# Designing a minibinder against ribosomal protein uS4

This site on small ribosomal subunit protein uS4, from Pseudomonadota, mixes arginines, lysines and polar groups with scattered hydrophobic side chains. A binder that covers it must strip water from those charged and polar groups and offer enough in return.

Target sequence, which may be one domain of the protein: MQLREKQKVRRIYGVLEKQFRNYYKEAARLKGATGENLLQLLECRLDNVVYRMGFGSTRAEARQLVAHKGILINNAVVNIPSYQVKPGDVVSIREKAKKQLRVQAALSLAEQRGEPVWIEVNNEKLEGTFKAKPERADLSSEINENLIVELYSK

Starting binder sequence: GDSELLAIQEAILVKDIDDSYDVIVELTEKLRDGELDDFEAEDLVLAITDYRNTVRNLREVRAKQ

In silico complex, binder last:
Amino acid sequence: MQLREKQKVRRIYGVLEKQFRNYYKEAARLKGATGENLLQLLECRLDNVVYRMGFGSTRAEARQLVAHKGILINNAVVNIPSYQVKPGDVVSIREKAKKQLRVQAALSLAEQRGEPVWIEVNNEKLEGTFKAKPERADLSSEINENLIVELYSK
Amino acid sequence: GDSELLAIQEAILVKDIDDSYDVIVELTEKLRDGELDDFEAEDLVLAITDYRNTVRNLREVRAKQ
């Protein structure tokens, strides 16, 4: 059960075990609930933020867009999928990347998912603002992060 | 500044390379021994992809410094 939940969350965010364990350690060090801190660290990953903004159809596609220099943070190229996005950061798509059919397909699918409350997207400019770290209530109720914390705390 | 951002990026990339390389080594040993399950096979592909992209990115960052 604990191991299954960890593997589920790792698969959702596309994060390797060593990276995931490092996020747990940081989450445990930070003040507040470790489980919520862990989910926030995962949500702050650039590849995840690009997906949440609707610029990639999947987190894997968002990761490819990031890795191949399709994404700007505050008008500077950042091609590191694990980069931690901070509140106030503006994430935009490089002009050349806007024309890709994959990006257009992603925007169509994102309309079906709905826009997260901690993100604001200008669909005309293909530009999003990461307003705040998401609160636990804004994140999937199907994740039981306490099982993951219990697994790593033994 | 730009110089400070490049240093931050380099530090992240170096750590990401080490993390992905360690996963590749571990899972390749399991593959050799016939013990790699389907989930681990997917992880191996992800680790190789991340490693290749990260090495390329690190070379580019260092070239700008």
């Amino acid at each position: 059960m604990q191991l299954r939940e960890k593997q589920k969350v790792r698969r959702i965010y596309g994060v390797l075990e060593k990276q995931f364990r490092n996020y747990y350690k940081e989450a445990a060090r930070l003040k507040g609930a470790t489980g919520e801190n862990l989910l926030q660290l995962l949500e702050c990953r650039l590849d995840n933020v690009v997906y949440r903004m609707g610029f990639g159809s999947t987190r894997a596609e968002a990761r490819q867009l990031v890795a191949h220099k399709g994404i700007l943070i505050n008008n500077a190229v950042v091609n590191i999928p694990s980069y931690q996005v901070k509140p106030g950061d503006v994430v935009s798509i490089r002009e050349k990347a806007k024309k890709q059919l994959r990006v257009q397909a992603a925007l169509s699918l994102a309309e079906q998912r709905g826009e997260p409350v901690w993100i604001e997207v200008n669909n005309e400019k293909l530009e999003g603002t990461f307003k705040a770290k998401p609160e636990r209530a804004d994140l999937s109720s199907e994740i039981n992060e306490n099982l993951i914390v219990e697994l790593y705390s033994k | 500044g730009d110089s400070e951002l490049l240093a931050i990026q380099e530090a992240i990339l170096v750590k990401d390379i080490d993390d992905s390389y360690d996963v590749i080594v571990e899972l390749t040993e399991k593959l050799r021994d016939g013990e790699l399950d389907d989930f681990e096979a997917e992880d191996l592909v992800l680790a190789i992809t991340d490693y290749r992209n990260t090495v390329r990115n690190l070379r580019e960052v260092r070239a700008k410094q």

The binder has 65 residues and meets the target with two helices. All binding effects here are predictions, as none of these binders has been made or assayed. Each round mutates the best design so far, called the reference.

## 1. L13F + F39I

L13F + F39I is predicted to diminish binding. In binder helix 1, F13 rests on target I80, as leucine does. In helix 2, the F39 ring lies against target Q7, R10 and R11, whereas isoleucine only grazes R11. That lost packing is a plausible cause, but other contacts shift too, including loss of the hydrogen bond from binder D16 to target S82. The start remains the reference.

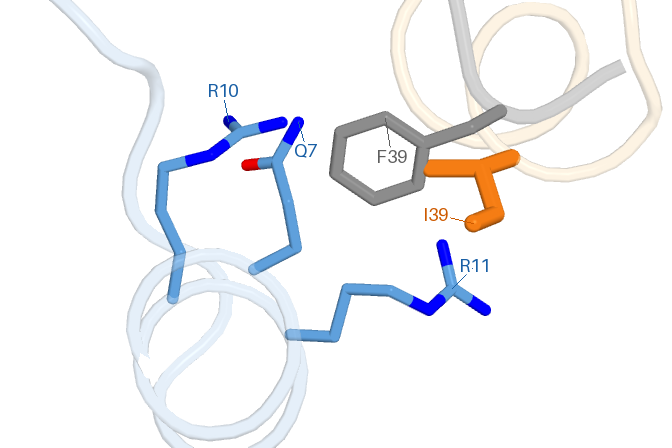
Binder F39I beside target Q7, R10 and R11, with the old side chain gray, the new one orange and target residues blue. Each close-up shows one of several predicted models, with close polar atoms joined by dashes; only those that persist from model to model count as bonds in the text.

## 2. D16N + D22R

With D16N + D22R, predicted binding diminishes sharply, and both are discarded. In helix 1 of the reference, D16 hydrogen-bonds to target S82 and D22 forms a salt bridge with target K18. The mutant cannot be placed reliably on the target. Removing acids and putting arginine opposite a lysine probably spoils the charge match, though neither mutation is isolated.

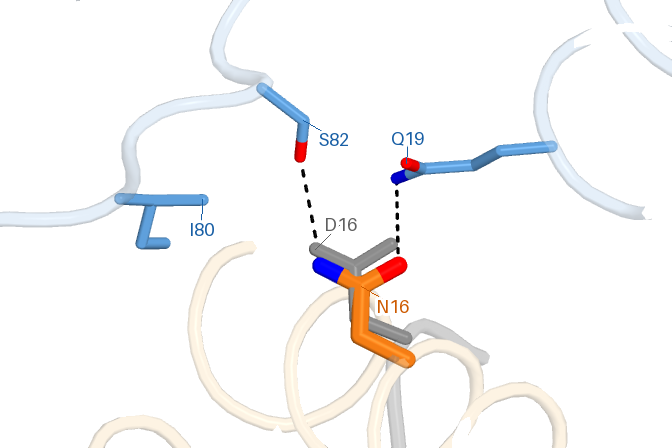
Binder D16N with target Q19, I80 and S82.

## 3. S20N + D43S

S20N + D43S leaves predicted binding about the same and is not retained. Binder position 20 only skims target L16 with either side chain. In helix 2, S43 gives up the salt bridge to target R10, and some packing on target L16 and Q19 disappears elsewhere. The salt bridge appears dispensable, perhaps because water competes well for these charges.

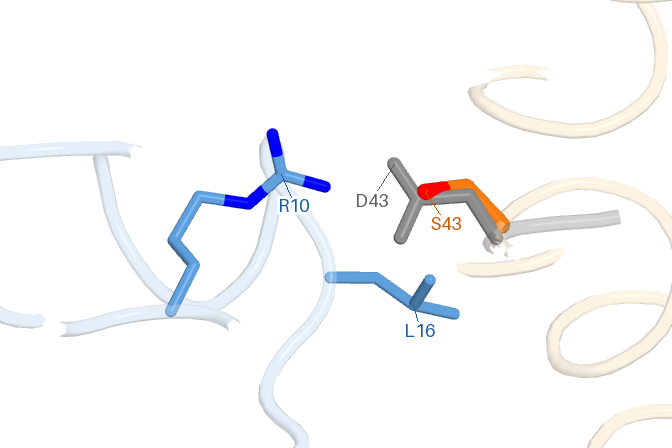
Binder D43S with target R10 and L16.

## 4. K15E + F39D

The pair K15E + F39D is predicted to diminish binding, so the reference stands. Binder position 15, in helix 1, stays marginal to target N22. D39 contacts target R11, with a backbone hydrogen bond, but lacks the ring's packing on Q7 and R10. An acid near arginines looks attractive, yet it may be too small to replace a broad aromatic face.

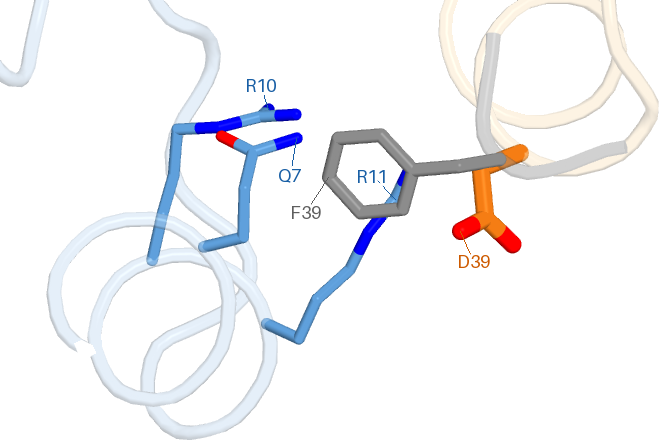
Binder F39D with target Q7, R10 and R11.

## 5. L5R + R56K

L5R + R56K is predicted to boost binding and becomes the reference. Near the start of helix 1, a faint contact between binder L5 and target A76 gives way to an equally faint one between R5 and target V77. In helix 2, K56 loses arginine's hydrogen bond to the backbone of target A67. These contacts do not explain the gain.

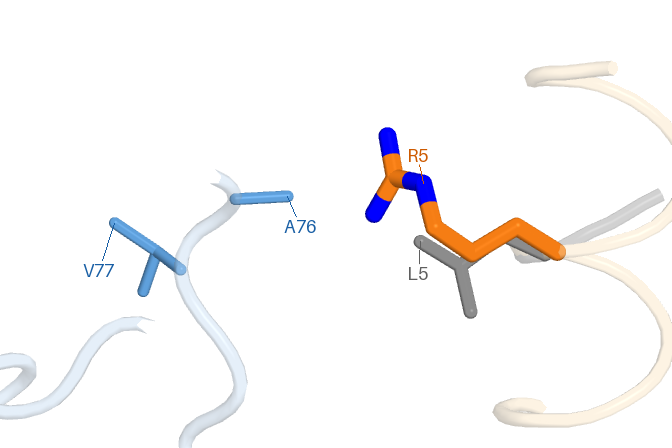
Binder L5R with target A76 and V77.

## 6. V14I + D19N

Predicted binding diminishes with V14I + D19N, and neither is kept. Binder position 14 has no lasting target contact in either form. Further along helix 1, D19 lies against target K18 and Q19 and hydrogen-bonds to N22, while N19 retains only the K18 packing. Losing these contacts, or a negative charge beside a lysine, is the likelier cause, although V14I could contribute.

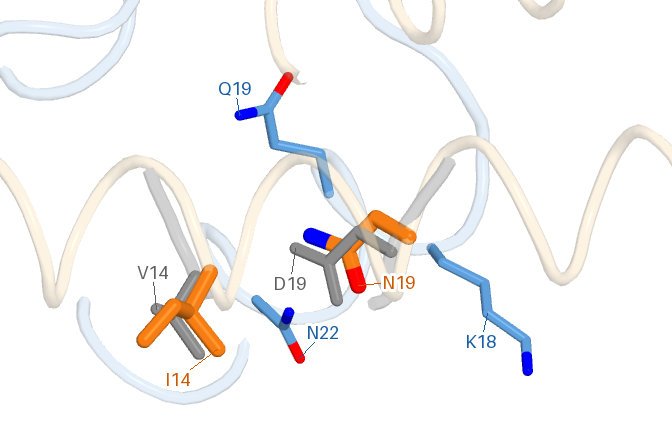
Binder D19N and V14I with target K18, Q19 and N22.

## 7. Q9F + D43Q

Q9F + D43Q is predicted to boost binding, and both mutations carry forward. In helix 1, Q9 reaches only target I80, whereas F9 spreads across V78, I80 and Y83. Binder Q43 trades the salt bridges that D43 now makes with target R10 and R11 for a hydrogen bond to R10. Nearby, binder F39 gains packing on target R10 and loses a backbone hydrogen bond to R11. Burial of nonpolar surface under F9 plausibly drives the gain, but its share cannot be separated.

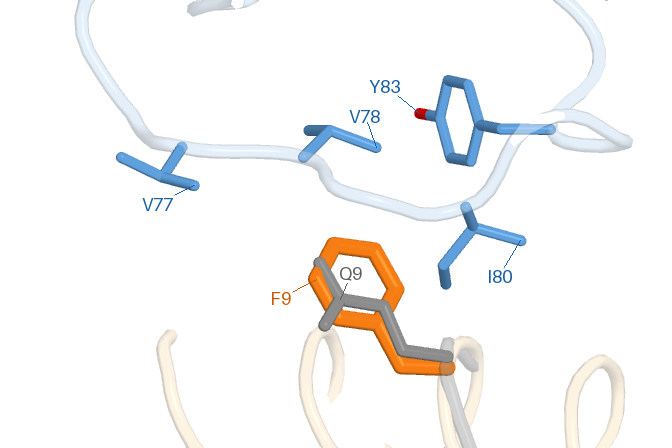
Binder Q9F with target V77, V78, I80 and Y83.

## 8. K15L + Q43Y

K15L + Q43Y is predicted to diminish binding greatly and is dropped. In the reference, K15 brushes target N22 and Q43 hydrogen-bonds to target R10. The mutant yields no dependable bound arrangement, so its contacts are unknown. Tyrosine may fit poorly here, or replacing the lysine may matter more than its faint contact suggests.

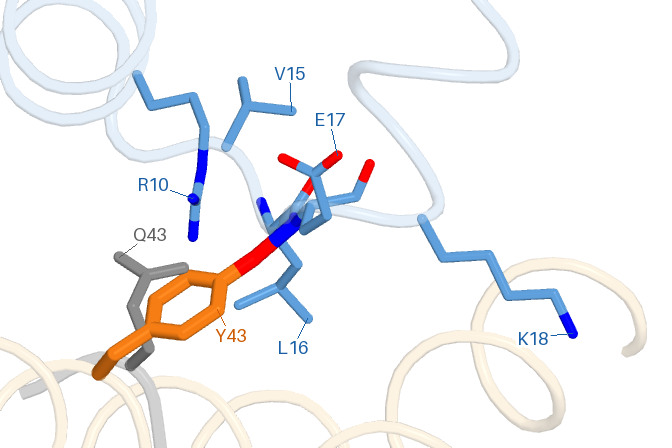
Binder Q43Y with target R10, V15, L16, E17 and K18.

## 9. S3A + V23A

S3A + V23A brings a predicted boost in binding and gives the new reference. Binder position 3 stays clear of the target. A23 still sits against target L16, as valine does, while binder D19 loses its hydrogen bond to target N22. No added contact accounts for the result. Alanine favors helices more than serine or valine does, so a steadier helix 1 is one possibility.

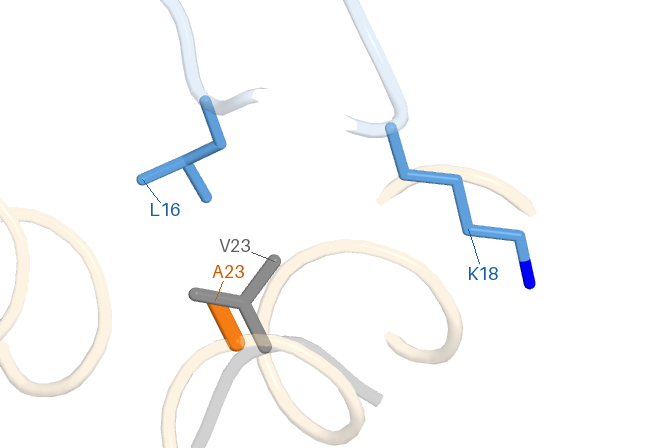
Binder V23A with target L16 and K18.

## 10. S20A + N53D

Predicted binding holds level under S20A + N53D. Binder A20 remains at the fringe of target L16, and D53, in helix 2, settles against target A67, which asparagine scarcely reaches. The closer contact brings no evident benefit in this pairing, and the reference is unchanged.

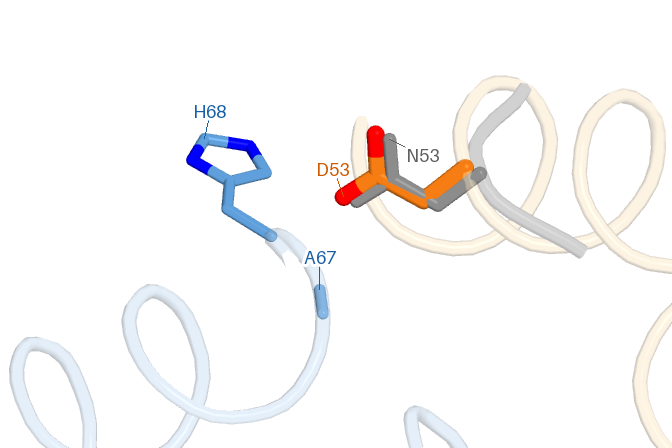
Binder N53D with target A67 and H68.

## 11. S20A + D33A

S20A + D33A makes no appreciable difference to predicted binding and is set aside. Binder A20 again only skims target L16. Position 33, late in helix 1, makes no persistent target contact with either residue, which suggests that this acid contributes little to recognition.

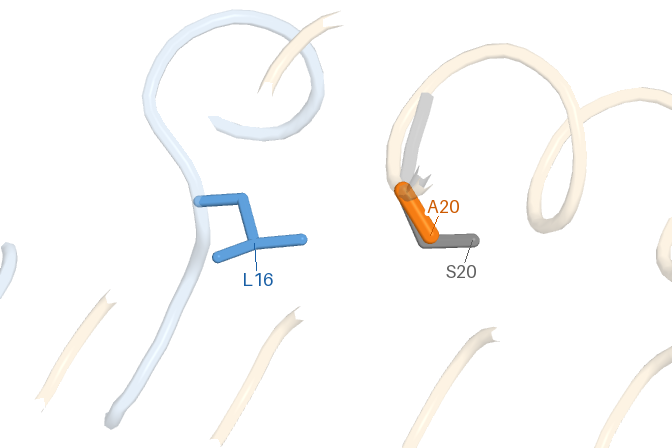
Binder S20A with target L16.

## 12. F9E + S20K

For F9E + S20K, binding is predicted to diminish steeply, and the reference stays. Binder F9 covers target V78, I80 and Y83, and S20 lies at the edge of target L16; the mutant has no trustworthy placement. Glutamate would be costly to bury on the nonpolar patch, although a long, charged lysine near target L16 could also be responsible.

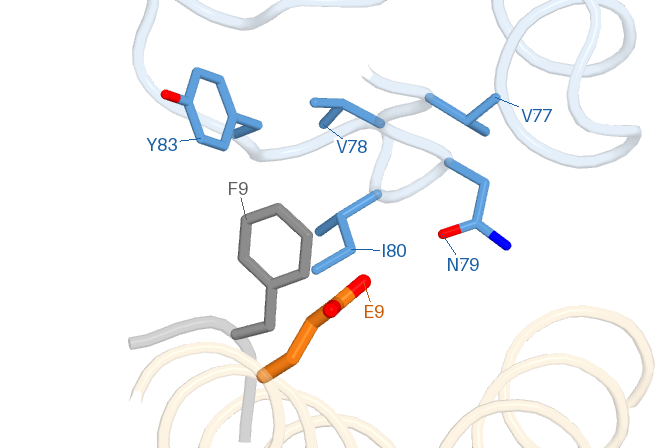
Binder F9E with target V77, V78, N79, I80 and Y83.

## 13. S20A + V55T

S20A + V55T is predicted to leave binding essentially unchanged and is not adopted. Binder position 55, in helix 2, does not engage the target as valine or threonine, and A20 keeps its glancing contact with target L16. S20A is now neutral alongside three different partners, so the serine hydroxyl seems unimportant.

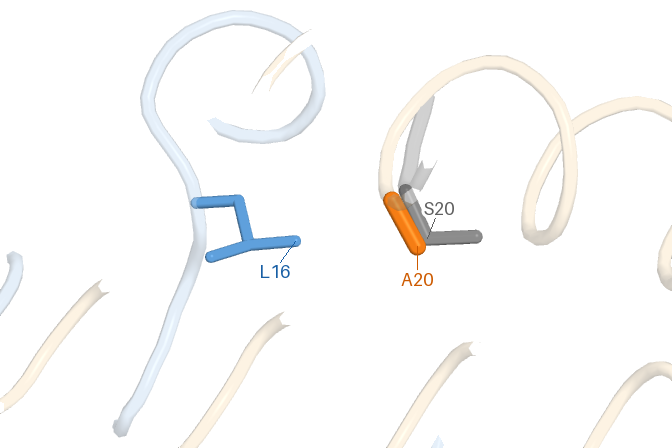
Binder S20A beside target L16.

## 14. F39M + N53T

F39M + N53T diminishes predicted binding, so neither is carried forward. Binder M39 still lies along target Q7 and R10 but loses R11, and T53 gives up a faint contact with target A67. A flexible methionine may cover this surface less effectively than a rigid ring, though N53T may share the cost.

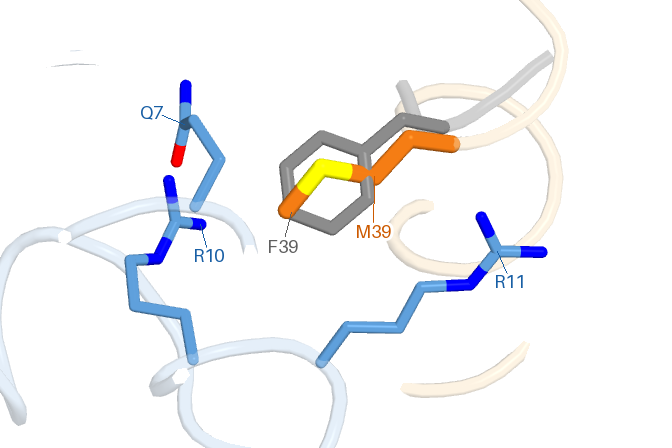
Binder F39M with target Q7, R10 and R11.

## 15. D37E + N53D

With D37E + N53D, predicted binding is about the same, and the reference holds. Binder position 37 lies in a loop, where neither acid maintains a target contact. D53 again rests on target A67 without a clear benefit, in agreement with round 10.

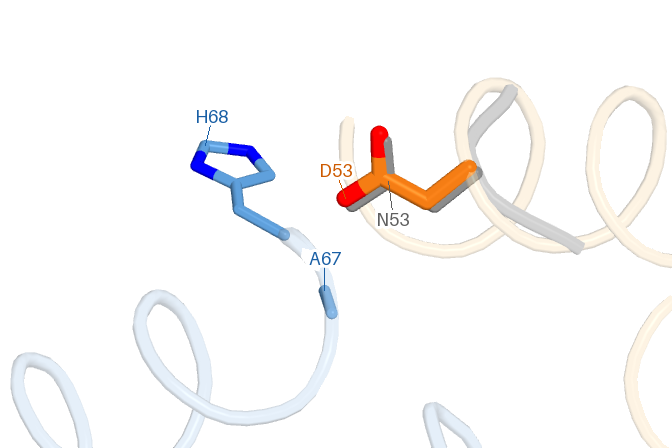
Binder N53D beside target A67 and H68.

## 16. F39Y + Q43F

F39Y + Q43F has little net effect on predicted binding and is not kept. Binder Y39 retains packing on target R11 but loses Q7 and R10. F43 replaces the hydrogen bond to target R10 with packing against R10 and R11, and binder N53 gains contact with target A67. The new ring may compensate for what position 39 gives up. Its tolerance also argues against bulk at position 43 as the sole explanation for round 8.

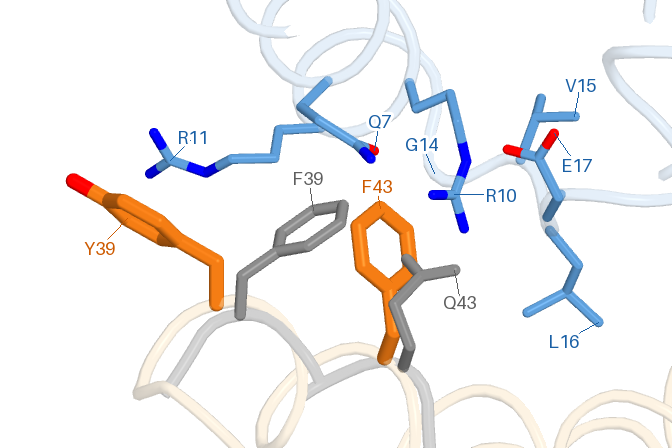
Binder Q43F and F39Y with target Q7, R10, R11, G14, V15, L16 and E17.

## The final design

The best design is the reference from round 9, carrying S3A + L5R + Q9F + V23A + D43Q + R56K. It is predicted to bind far better than the start, and its interface is modelled with confidence.

Final binder sequence: GDAERLAIFEAILVKDIDDSYDAIVELTEKLRDGELDDFEAEQLVLAITDYRNTVKNLREVRAKQ

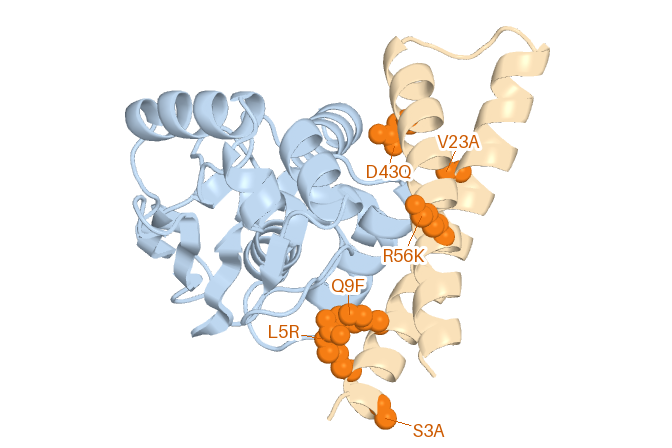
The whole final complex, with the target pale blue, the binder pale orange and side chains that differ from the start as orange spheres.

## What this target wants from a binder

The predictions favor an aromatic ring at binder position 9, over target V78, I80 and Y83, and another at 39, against target Q7, R10 and R11. Aliphatic side chains supply further packing: binder L13 on target I80, and binder A23, L46 and A47 around target L16. Alanine is enough at 23.

The favored design also sets acids opposite the target's bases. Binder D22, E42, D50 and E60 pair with target K18, R11, R63 and K69, respectively, and binder D19 lies against target K18. Binder D16, Q43 and N57 hydrogen-bond to target S82, R10 and N79, and binder R5 reaches the backbone of target V77 in the final model. Positions 42, 46, 47, 50, 57 and 60 are never varied, so their roles rest on modelled contacts alone.

Because the mutations come in pairs, single-position preferences remain inferences. Binder position 43 appears not to need an acid, and alanine at 20 and aspartate at 53 seem neutral. The predictions favor keeping the acids at 16, 19 and 22, and avoiding glutamate at 9 with lysine at 20, leucine at 15 with tyrosine at 43, and nonaromatic side chains at 39.